The target was a subunit of the S-Ena appendage, a protein fiber found on the endospores of Bacillales. Its site was a surface of beta strands and adjoining loops, mixing nonpolar, polar and acidic side chains.

The target sequence was: MGCSKGCNNACCPTPEIFQEKICGNFNGGTAGIELMVWQAVPGDYFEGTFEIFNSASSSGSVTGDITAEMGETVVGPVPQGNSVANSVLEPSDFTISAPPNTSGKFCITLYKRVMP

The starting design, a three-helix minibinder of 94 residues, was: DFDLKELKKIKNAVKRTKMRISMYTDKAKQDGNKELLDYFKKEEKLLDKFEKILDEIEKDGGKASEKTKEEYEKARKELSEAQRDYNKFILENQ

Predicted complex (target, then binder):
């Protein structure tokens, strides 16, 4: 049954935009680490912003890789004591490459549409 | 019913995810990380299941019975839950 011009919004609902924010830590340790820190089913999120905060105490730069529908996008390299963010459409995973003796935080802000 | 252009986008993304999960599975084996290996093996099974349903719907031109739509949503939800469990594990152990 389709909507008609005479219906209120409950009859023809519009999509709602829902925001999610996820933050975590990374530590390259003594050997360095390459770790996928987030993933989602393709198509679940239409947009995301991926941010890396590299500690001032780190020995070098940290890099992140976002996988999205249109390809891969890099966050960084992020120098020690700095932060870098990048936004992409339809993200599906995020991987952090942290050299030895680096540490910091990451934050991911995601947007999805929810149909009533 | 399903938009064929969006369905193909999702299928292509699932294929890329399967390739990456296979790579991470190999790394987890090399590192002896049993917990990560278990997560990735579970996800591989769920990705295969989801891909089969996507293939069936695409073969029928985007048309799906109500039962097939329920199977699609169930498979998508199972995959999403497995991926969310992985994300939570990573946050709790970093």
């Amino acid at each position: 049954m389709g909507c008609s011009k005479g219906c209120n919004n409950a009859c023809c609902p519009t999509p709602e935009i829902f925001q999610e924010k996820i933050c975590g830590n990374f530590n390259g340790g003594t050997a360095g680490i390459e770790l996928m820190v987030w993933q989602a089913v393709p198509g679940d999120y239409f947009e995301g912003t991926f941010e890396i905060f590299n500690s001032a105490s780190s020995s070098g730069s940290v890099t992140g890789d976002i996988t999205a529908e249109m390809g891969e996008t890099v966050v960084g390299p992020v120098p020690q004591g700095n932060s870098v963010a990048n936004s992409v459409l339809e993200p599906s995973d995020f991987t952090i490459s942290a050299p030895p003796n680096t540490s910091g935080k990451f934050c991911i802000t995601l947007y999805k549409r929810v149909m009533p | 019913d399903f938009d064929l252009k969006e369905l193909k986008k999702i299928k292509n993304a699932v294929k890329r995810t399967k390739m990456r999960i296979s790579m991470y599975t190999d790394k987890a084996k090399q590192d002896g990380n049993k917990e990560l290996l278990d997560y990735f093996k579970k996800e591989e099974k769920l990705l295969d299941k989801f891909e089969k349903i996507l293939d069936e719907i695409e073969k029928d031109g985007g048309k799906a019975s109500e039962k097939t739509k329920e199977e699609y949503e169930k498979a998508r939800k199972e995959l999403s839950e497995a991926q969310r469990d992985y994300n939570k594990f990573i946050l709790e152990n970093q």

All structures and binding effects here were computed rather than measured, and may be mistaken.

The first variant gave the binder tyrosine in place of Lys9, valine in place of Ile21 and aspartate in place of Gln83, and was predicted to impair binding. On helix 1, position 9 traded its salt bridge with the target's Glu90 for packing and a backbone hydrogen bond. On helix 3, the shorter Asp83 lost a hydrogen bond to target Gln39 and packing against Val41. Either change could have mattered, while position 21 stayed peripheral.

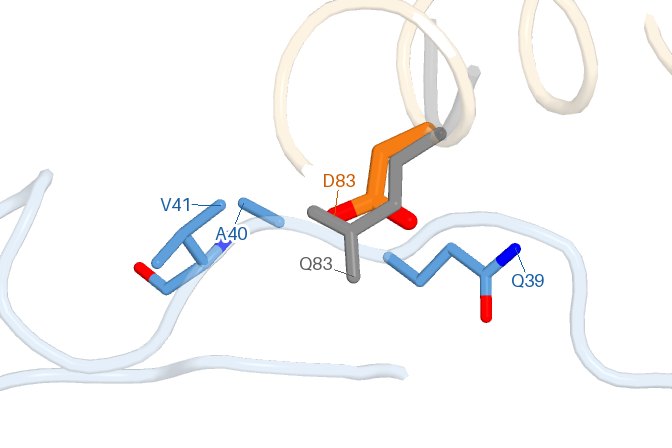
Aspartate (orange) in place of the binder's Gln83 (gray), with target Gln39, Ala40 and Val41 in blue. Throughout, dashed lines are the polar contacts of just the one model drawn; the discussion ignores those that don't recur across predictions.

Isoleucine in place of Val14, leucine in place of Phe40 and valine in place of Asn87 were together computed to be strongly unfavorable. The first two positions had only grazed the target. Val87 kept contact with target Trp38 and added Val37, but could not replace asparagine's hydrogen bond to the Gln39 backbone, a plausible cost.

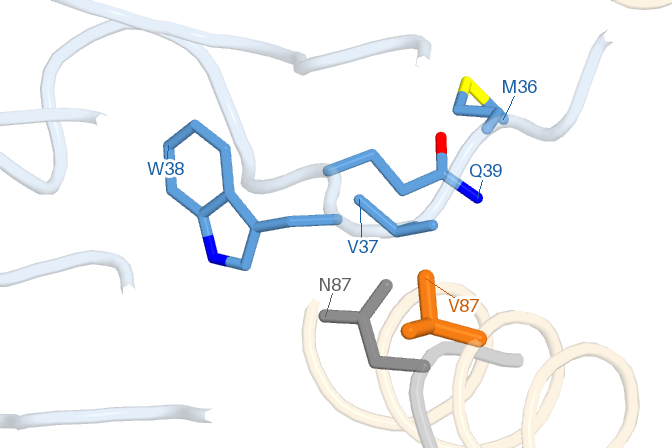
Valine in place of Asn87, beside target Val37, Trp38 and Gln39.

Phenylalanine in place of Tyr24, on helix 1, was predicted to improve binding and became the running best. Removing the hydroxyl ended a hydrogen bond to target Thr95, but the ring now lay against Glu34 and Thr95 as well as Met36. That hydrogen bond was apparently dispensable.

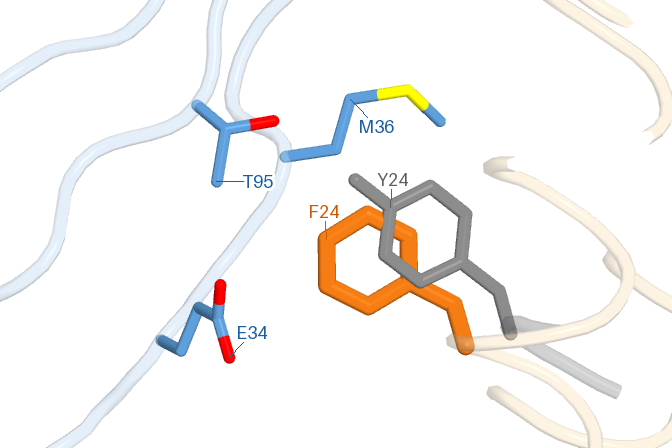
Phenylalanine in place of Tyr24, with target Glu34, Met36 and Thr95.

On helix 3, asparagine in place of Gln83 with leucine in place of Asn87 was predicted to impair binding severely. Asn83 still made hydrogen bonds but no longer packed against target Ala40 and Val41. Leu87 met the target's Ile22, giving up Trp38 and the Gln39 backbone bond. Neither substitution could be blamed alone.

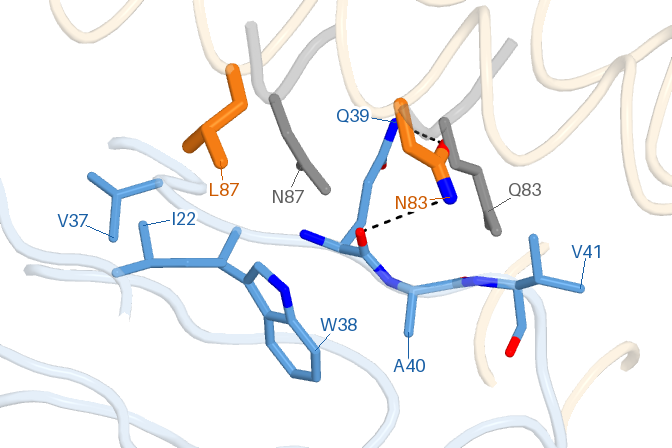
Asparagine in place of Gln83 and leucine in place of Asn87, with target Ile22 and Val37 through Val41.

Lysine in place of Arg16 and leucine in place of Met23 left predicted binding about the same. Arg16 had touched target Thr67 and Gly71 and bonded to the Glu69 backbone, whereas lysine only brushed Gly71. Position 23 lost a marginal contact. These helix 1 interactions seemed to count for little.

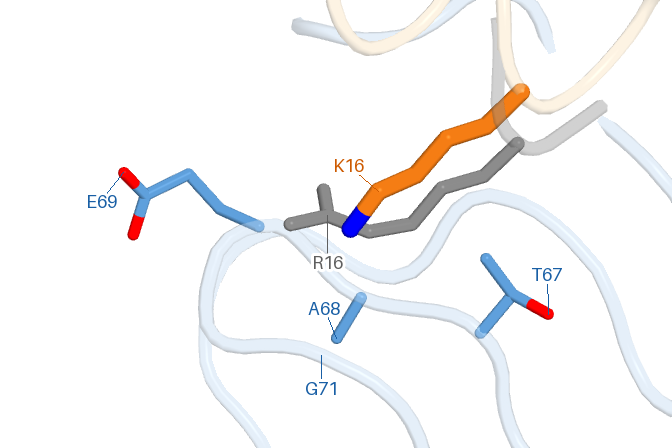
Lysine in place of Arg16, near target Thr67, Glu69 and Gly71.

Arginine in place of Phe40, on helix 2, was computed to be neutral. Where phenylalanine had skimmed target Met36, arginine hydrogen-bonded to Gln39. The binder's Gln83 lost its own bond to that residue, however, so gain and loss may have canceled.

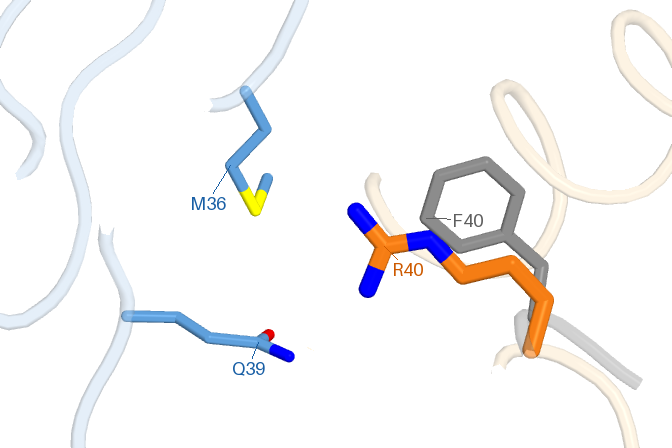
Arginine in place of Phe40, with target Met36 and Gln39.

A turn farther along, arginine in place of Glu43 was computed to be highly unfavorable. It kept a hydrogen bond to target Gln39 and added one to the Ala40 backbone, but the binder's Arg20, Gln83 and Leu91 all lost contacts. The longer, oppositely charged side chain may have unsettled the wider interface.

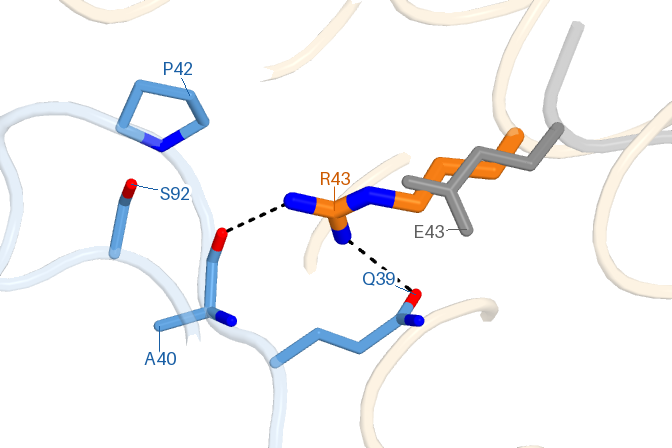
Arginine in place of Glu43, beside target Gln39 and Ala40.

With arginine in place of Phe24, predicted binding was essentially unchanged, and phenylalanine stayed. Arginine rested on target Met36 and hydrogen-bonded to Thr95, much as tyrosine had, so the contacts did not explain why it matched phenylalanine when tyrosine had not.

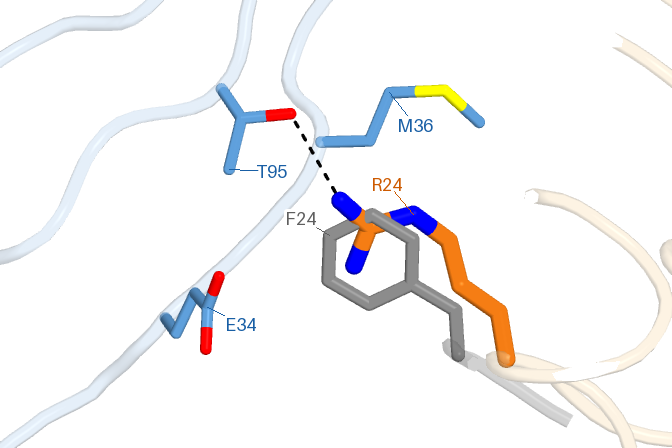
Arginine in place of Phe24, with target Glu34, Met36 and Thr95.

Tyrosine in place of Phe50 and phenylalanine in place of Gln83 were computed to be favorable, and both entered the running best. From helix 2, Tyr50 turned a glancing contact with target Val41 into packing. Phe83 gave up glutamine's hydrogen bonds but still covered target Gln39, Ala40 and Val41. Burying this largely nonpolar patch probably helped, though the credit belonged to the pair.

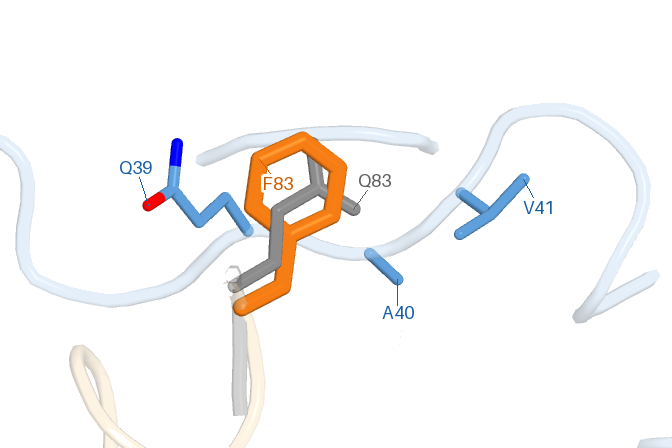
Phenylalanine in place of Gln83, with target Gln39, Ala40 and Val41.

Serine in place of Phe83 was predicted to impair binding. The small polar side chain reached target Gln39 but neither Ala40 nor Val41, and the binder's Glu43 lost its hydrogen bond. This suggested that position 83 needed enough bulk to span the patch.

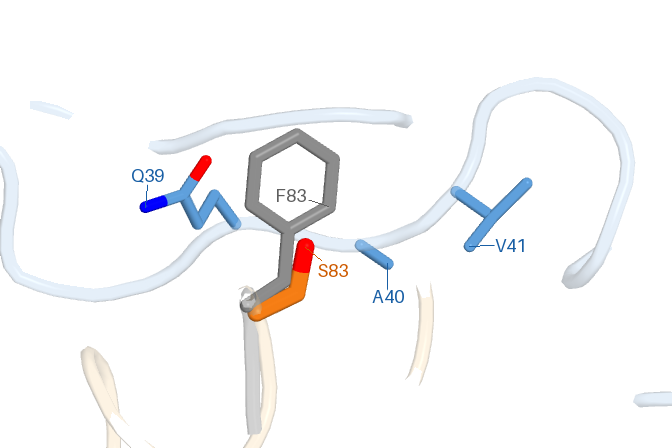
Serine in place of Phe83, with target Gln39, Ala40 and Val41.

Methionine in place of Leu36 and lysine in place of Arg76 made no clear difference to computed binding. Position 36 remained at the fringe. On helix 3, position 76 exchanged a salt bridge with target Asp44 for contact with Val41, so that charge pair appeared replaceable.

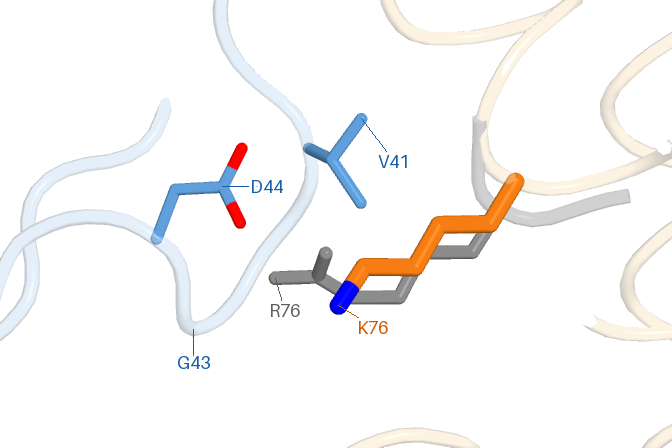
Lysine in place of Arg76, near target Val41 and Asp44.

A variant with leucine in place of Arg76 and glycine in place of Leu79 was predicted to impair binding greatly. It could not be placed reliably on the target, so its contacts were unknown. The substitutions removed side chains that had engaged target Asp44 and Val41, and flexible glycine may also have weakened helix 3.

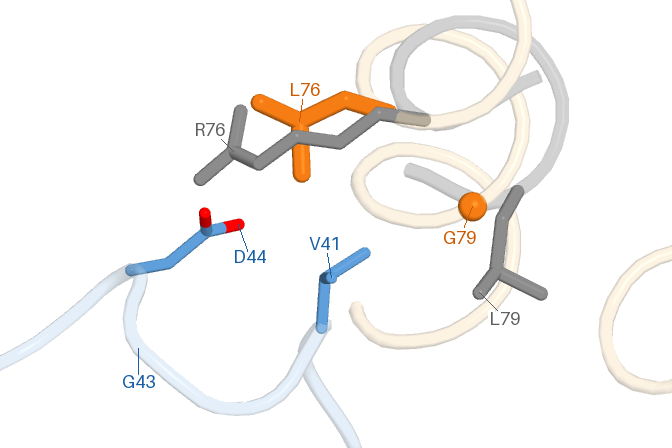
Leucine in place of Arg76 and glycine in place of Leu79, overlaid on the earlier pose near target Val41 and Asp44.

Arginine in place of Tyr86, on helix 3, was computed to be very unfavorable. The hydrogen bond to the target's Met36 backbone survived, but packing against Met36 and Gln39 disappeared, and helix 1 contacts shifted. The flat ring seemed to supply something that the bond alone could not.

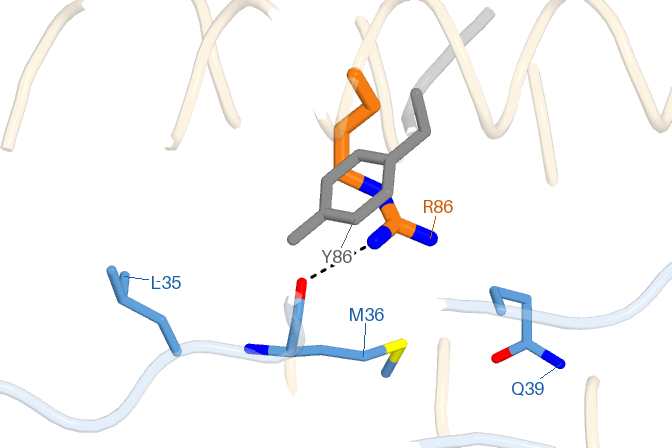
Arginine in place of Tyr86, with target Leu35, Met36 and Gln39.

Arginine in place of Ala13, histidine in place of Arg76 and asparagine in place of Ser80 were predicted to improve binding, and all were carried forward. Alanine had touched only target Pro42. From helix 1, arginine kept that contact, formed a salt bridge and a backbone hydrogen bond with target Glu90, and bonded to Ser92. His76 met target Val41 and held Asp44 by a hydrogen bond instead of a salt bridge, while Asn80 stayed marginal. The binder's Arg84 also engaged target Glu20 and Tyr45. A long positive side chain plausibly suited the acidic loop facing position 13, but its contribution was not isolated.

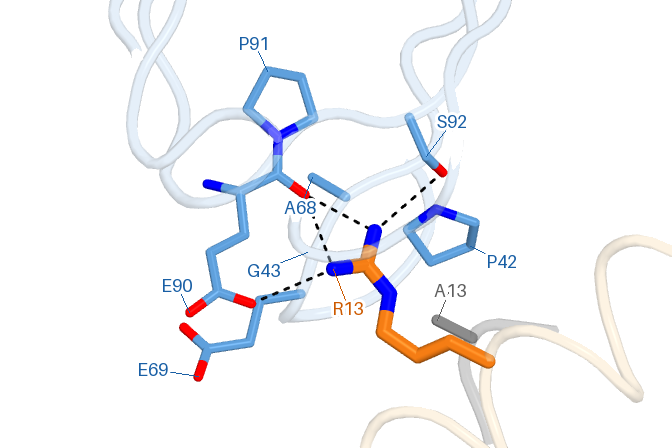
Arginine in place of Ala13, among target Pro42, Glu90 and Ser92.

Threonine in place of Tyr86 was computed to be unfavorable. The short side chain scarcely reached target Gln39 and lost both the packing and the backbone bond at Met36, again pointing to the value of tyrosine's ring.

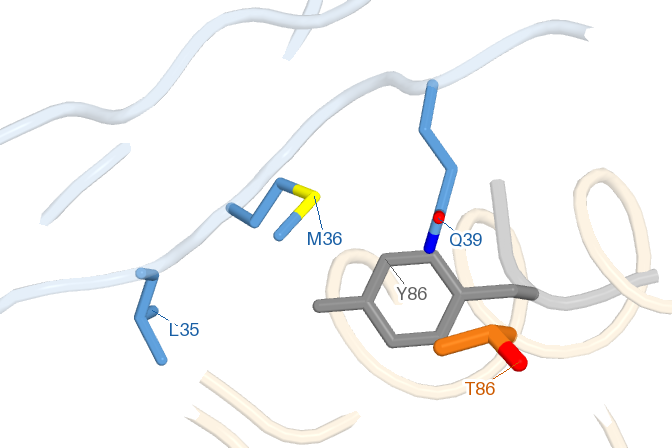
Threonine in place of Tyr86, with target Leu35, Met36 and Gln39.

Next came lysine in place of Ile10, leucine in place of Lys27 and glutamate in place of Phe83, which were predicted to impair binding sharply. No trustworthy bound arrangement emerged. Positions 10 and 27 had hardly met the target, making a charge against its Ala40 and Val41 a reasonable suspect, though effects on the binder's fold were also possible.

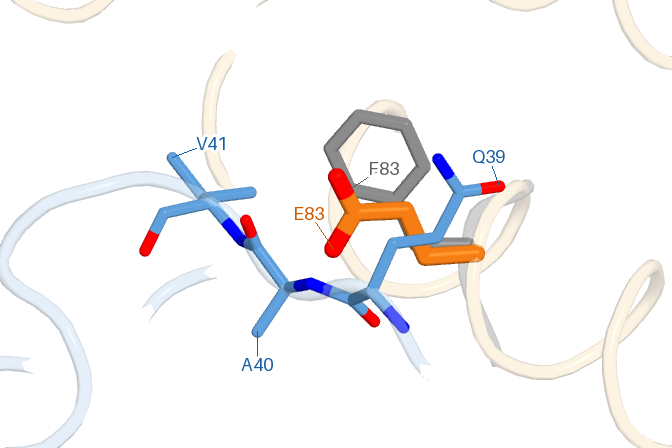
Glutamate in place of Phe83, overlaid on the earlier pose with target Gln39, Ala40 and Val41.

Proline in place of Glu43 was computed to be unfavorable. The hydrogen bond to target Gln39 vanished, with no lasting contact to replace it. Lacking a backbone amide hydrogen, proline may also have distorted helix 2.

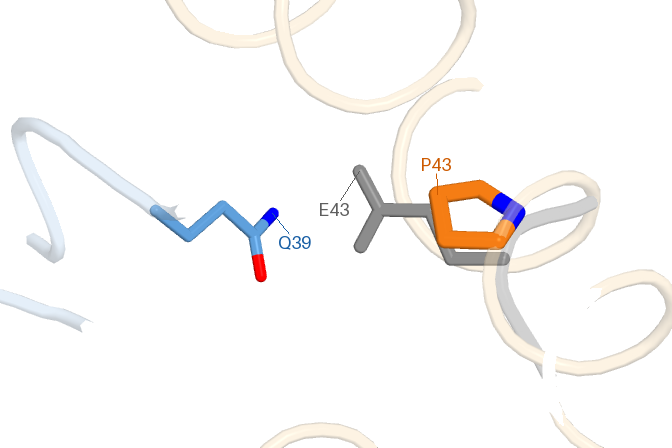
Proline in place of Glu43, near target Gln39.

Isoleucine in place of Phe83 left predicted binding roughly level. It covered the same target residues, Gln39, Ala40 and Val41, suggesting that nonpolar bulk mattered here more than aromaticity.

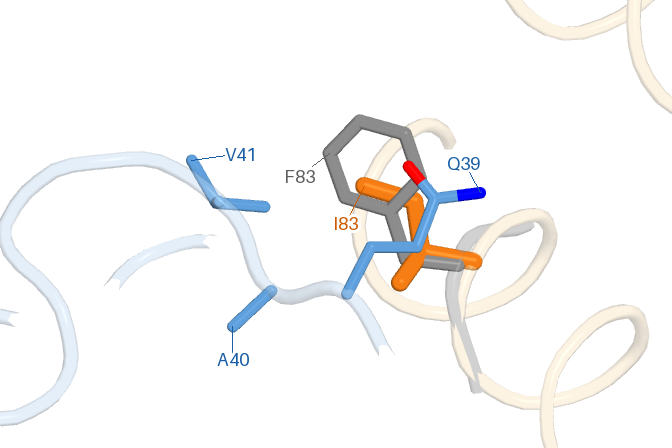
Isoleucine in place of Phe83, with target Gln39, Ala40 and Val41.

The best design overall thus carried Arg13, Phe24, Tyr50, His76, Asn80 and Phe83. It was predicted to bind far better than the starting design, with a confidently modelled interface.

Its sequence was: DFDLKELKKIKNRVKRTKMRISMFTDKAKQDGNKELLDYFKKEEKLLDKYEKILDEIEKDGGKASEKTKEEYEKAHKELNEAFRDYNKFILENQ

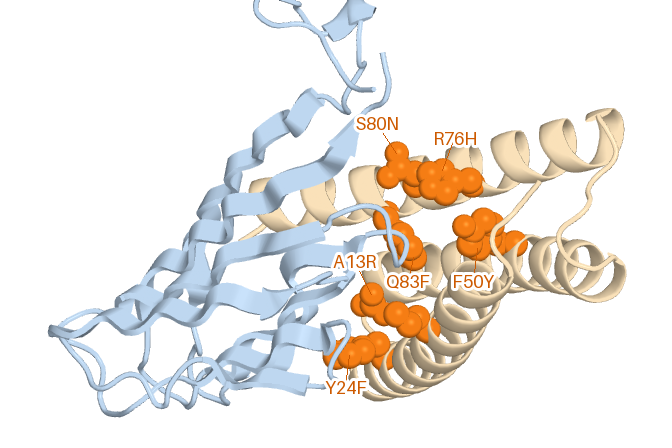
The final complex, with the target pale blue, the binder pale orange and the substituted side chains as orange spheres.

Taken together, the predictions favored a binder whose third helix covered the target from Leu35 to Val41. That meant a bulky nonpolar side chain at binder position 83, either phenylalanine or isoleucine, and tyrosine at 86. Less directly, combined substitutions supported keeping Leu79 for packing and Asn87 for its backbone hydrogen bond. On the other helices, the predictions favored Glu43 facing target Gln39, phenylalanine or arginine over tyrosine at 24, and, within their combinations, Tyr50 against target Val41 and Arg13 reaching target Glu90.

They disfavored serine at binder position 83, arginine or threonine at 86, and arginine or proline at 43. Acidic residues at 83, aliphatic ones at 87 and glycine at 79 also looked risky, though each appeared only alongside other substitutions. An added hydrogen bond did not ensure better predicted binding when existing contacts were lost along the way.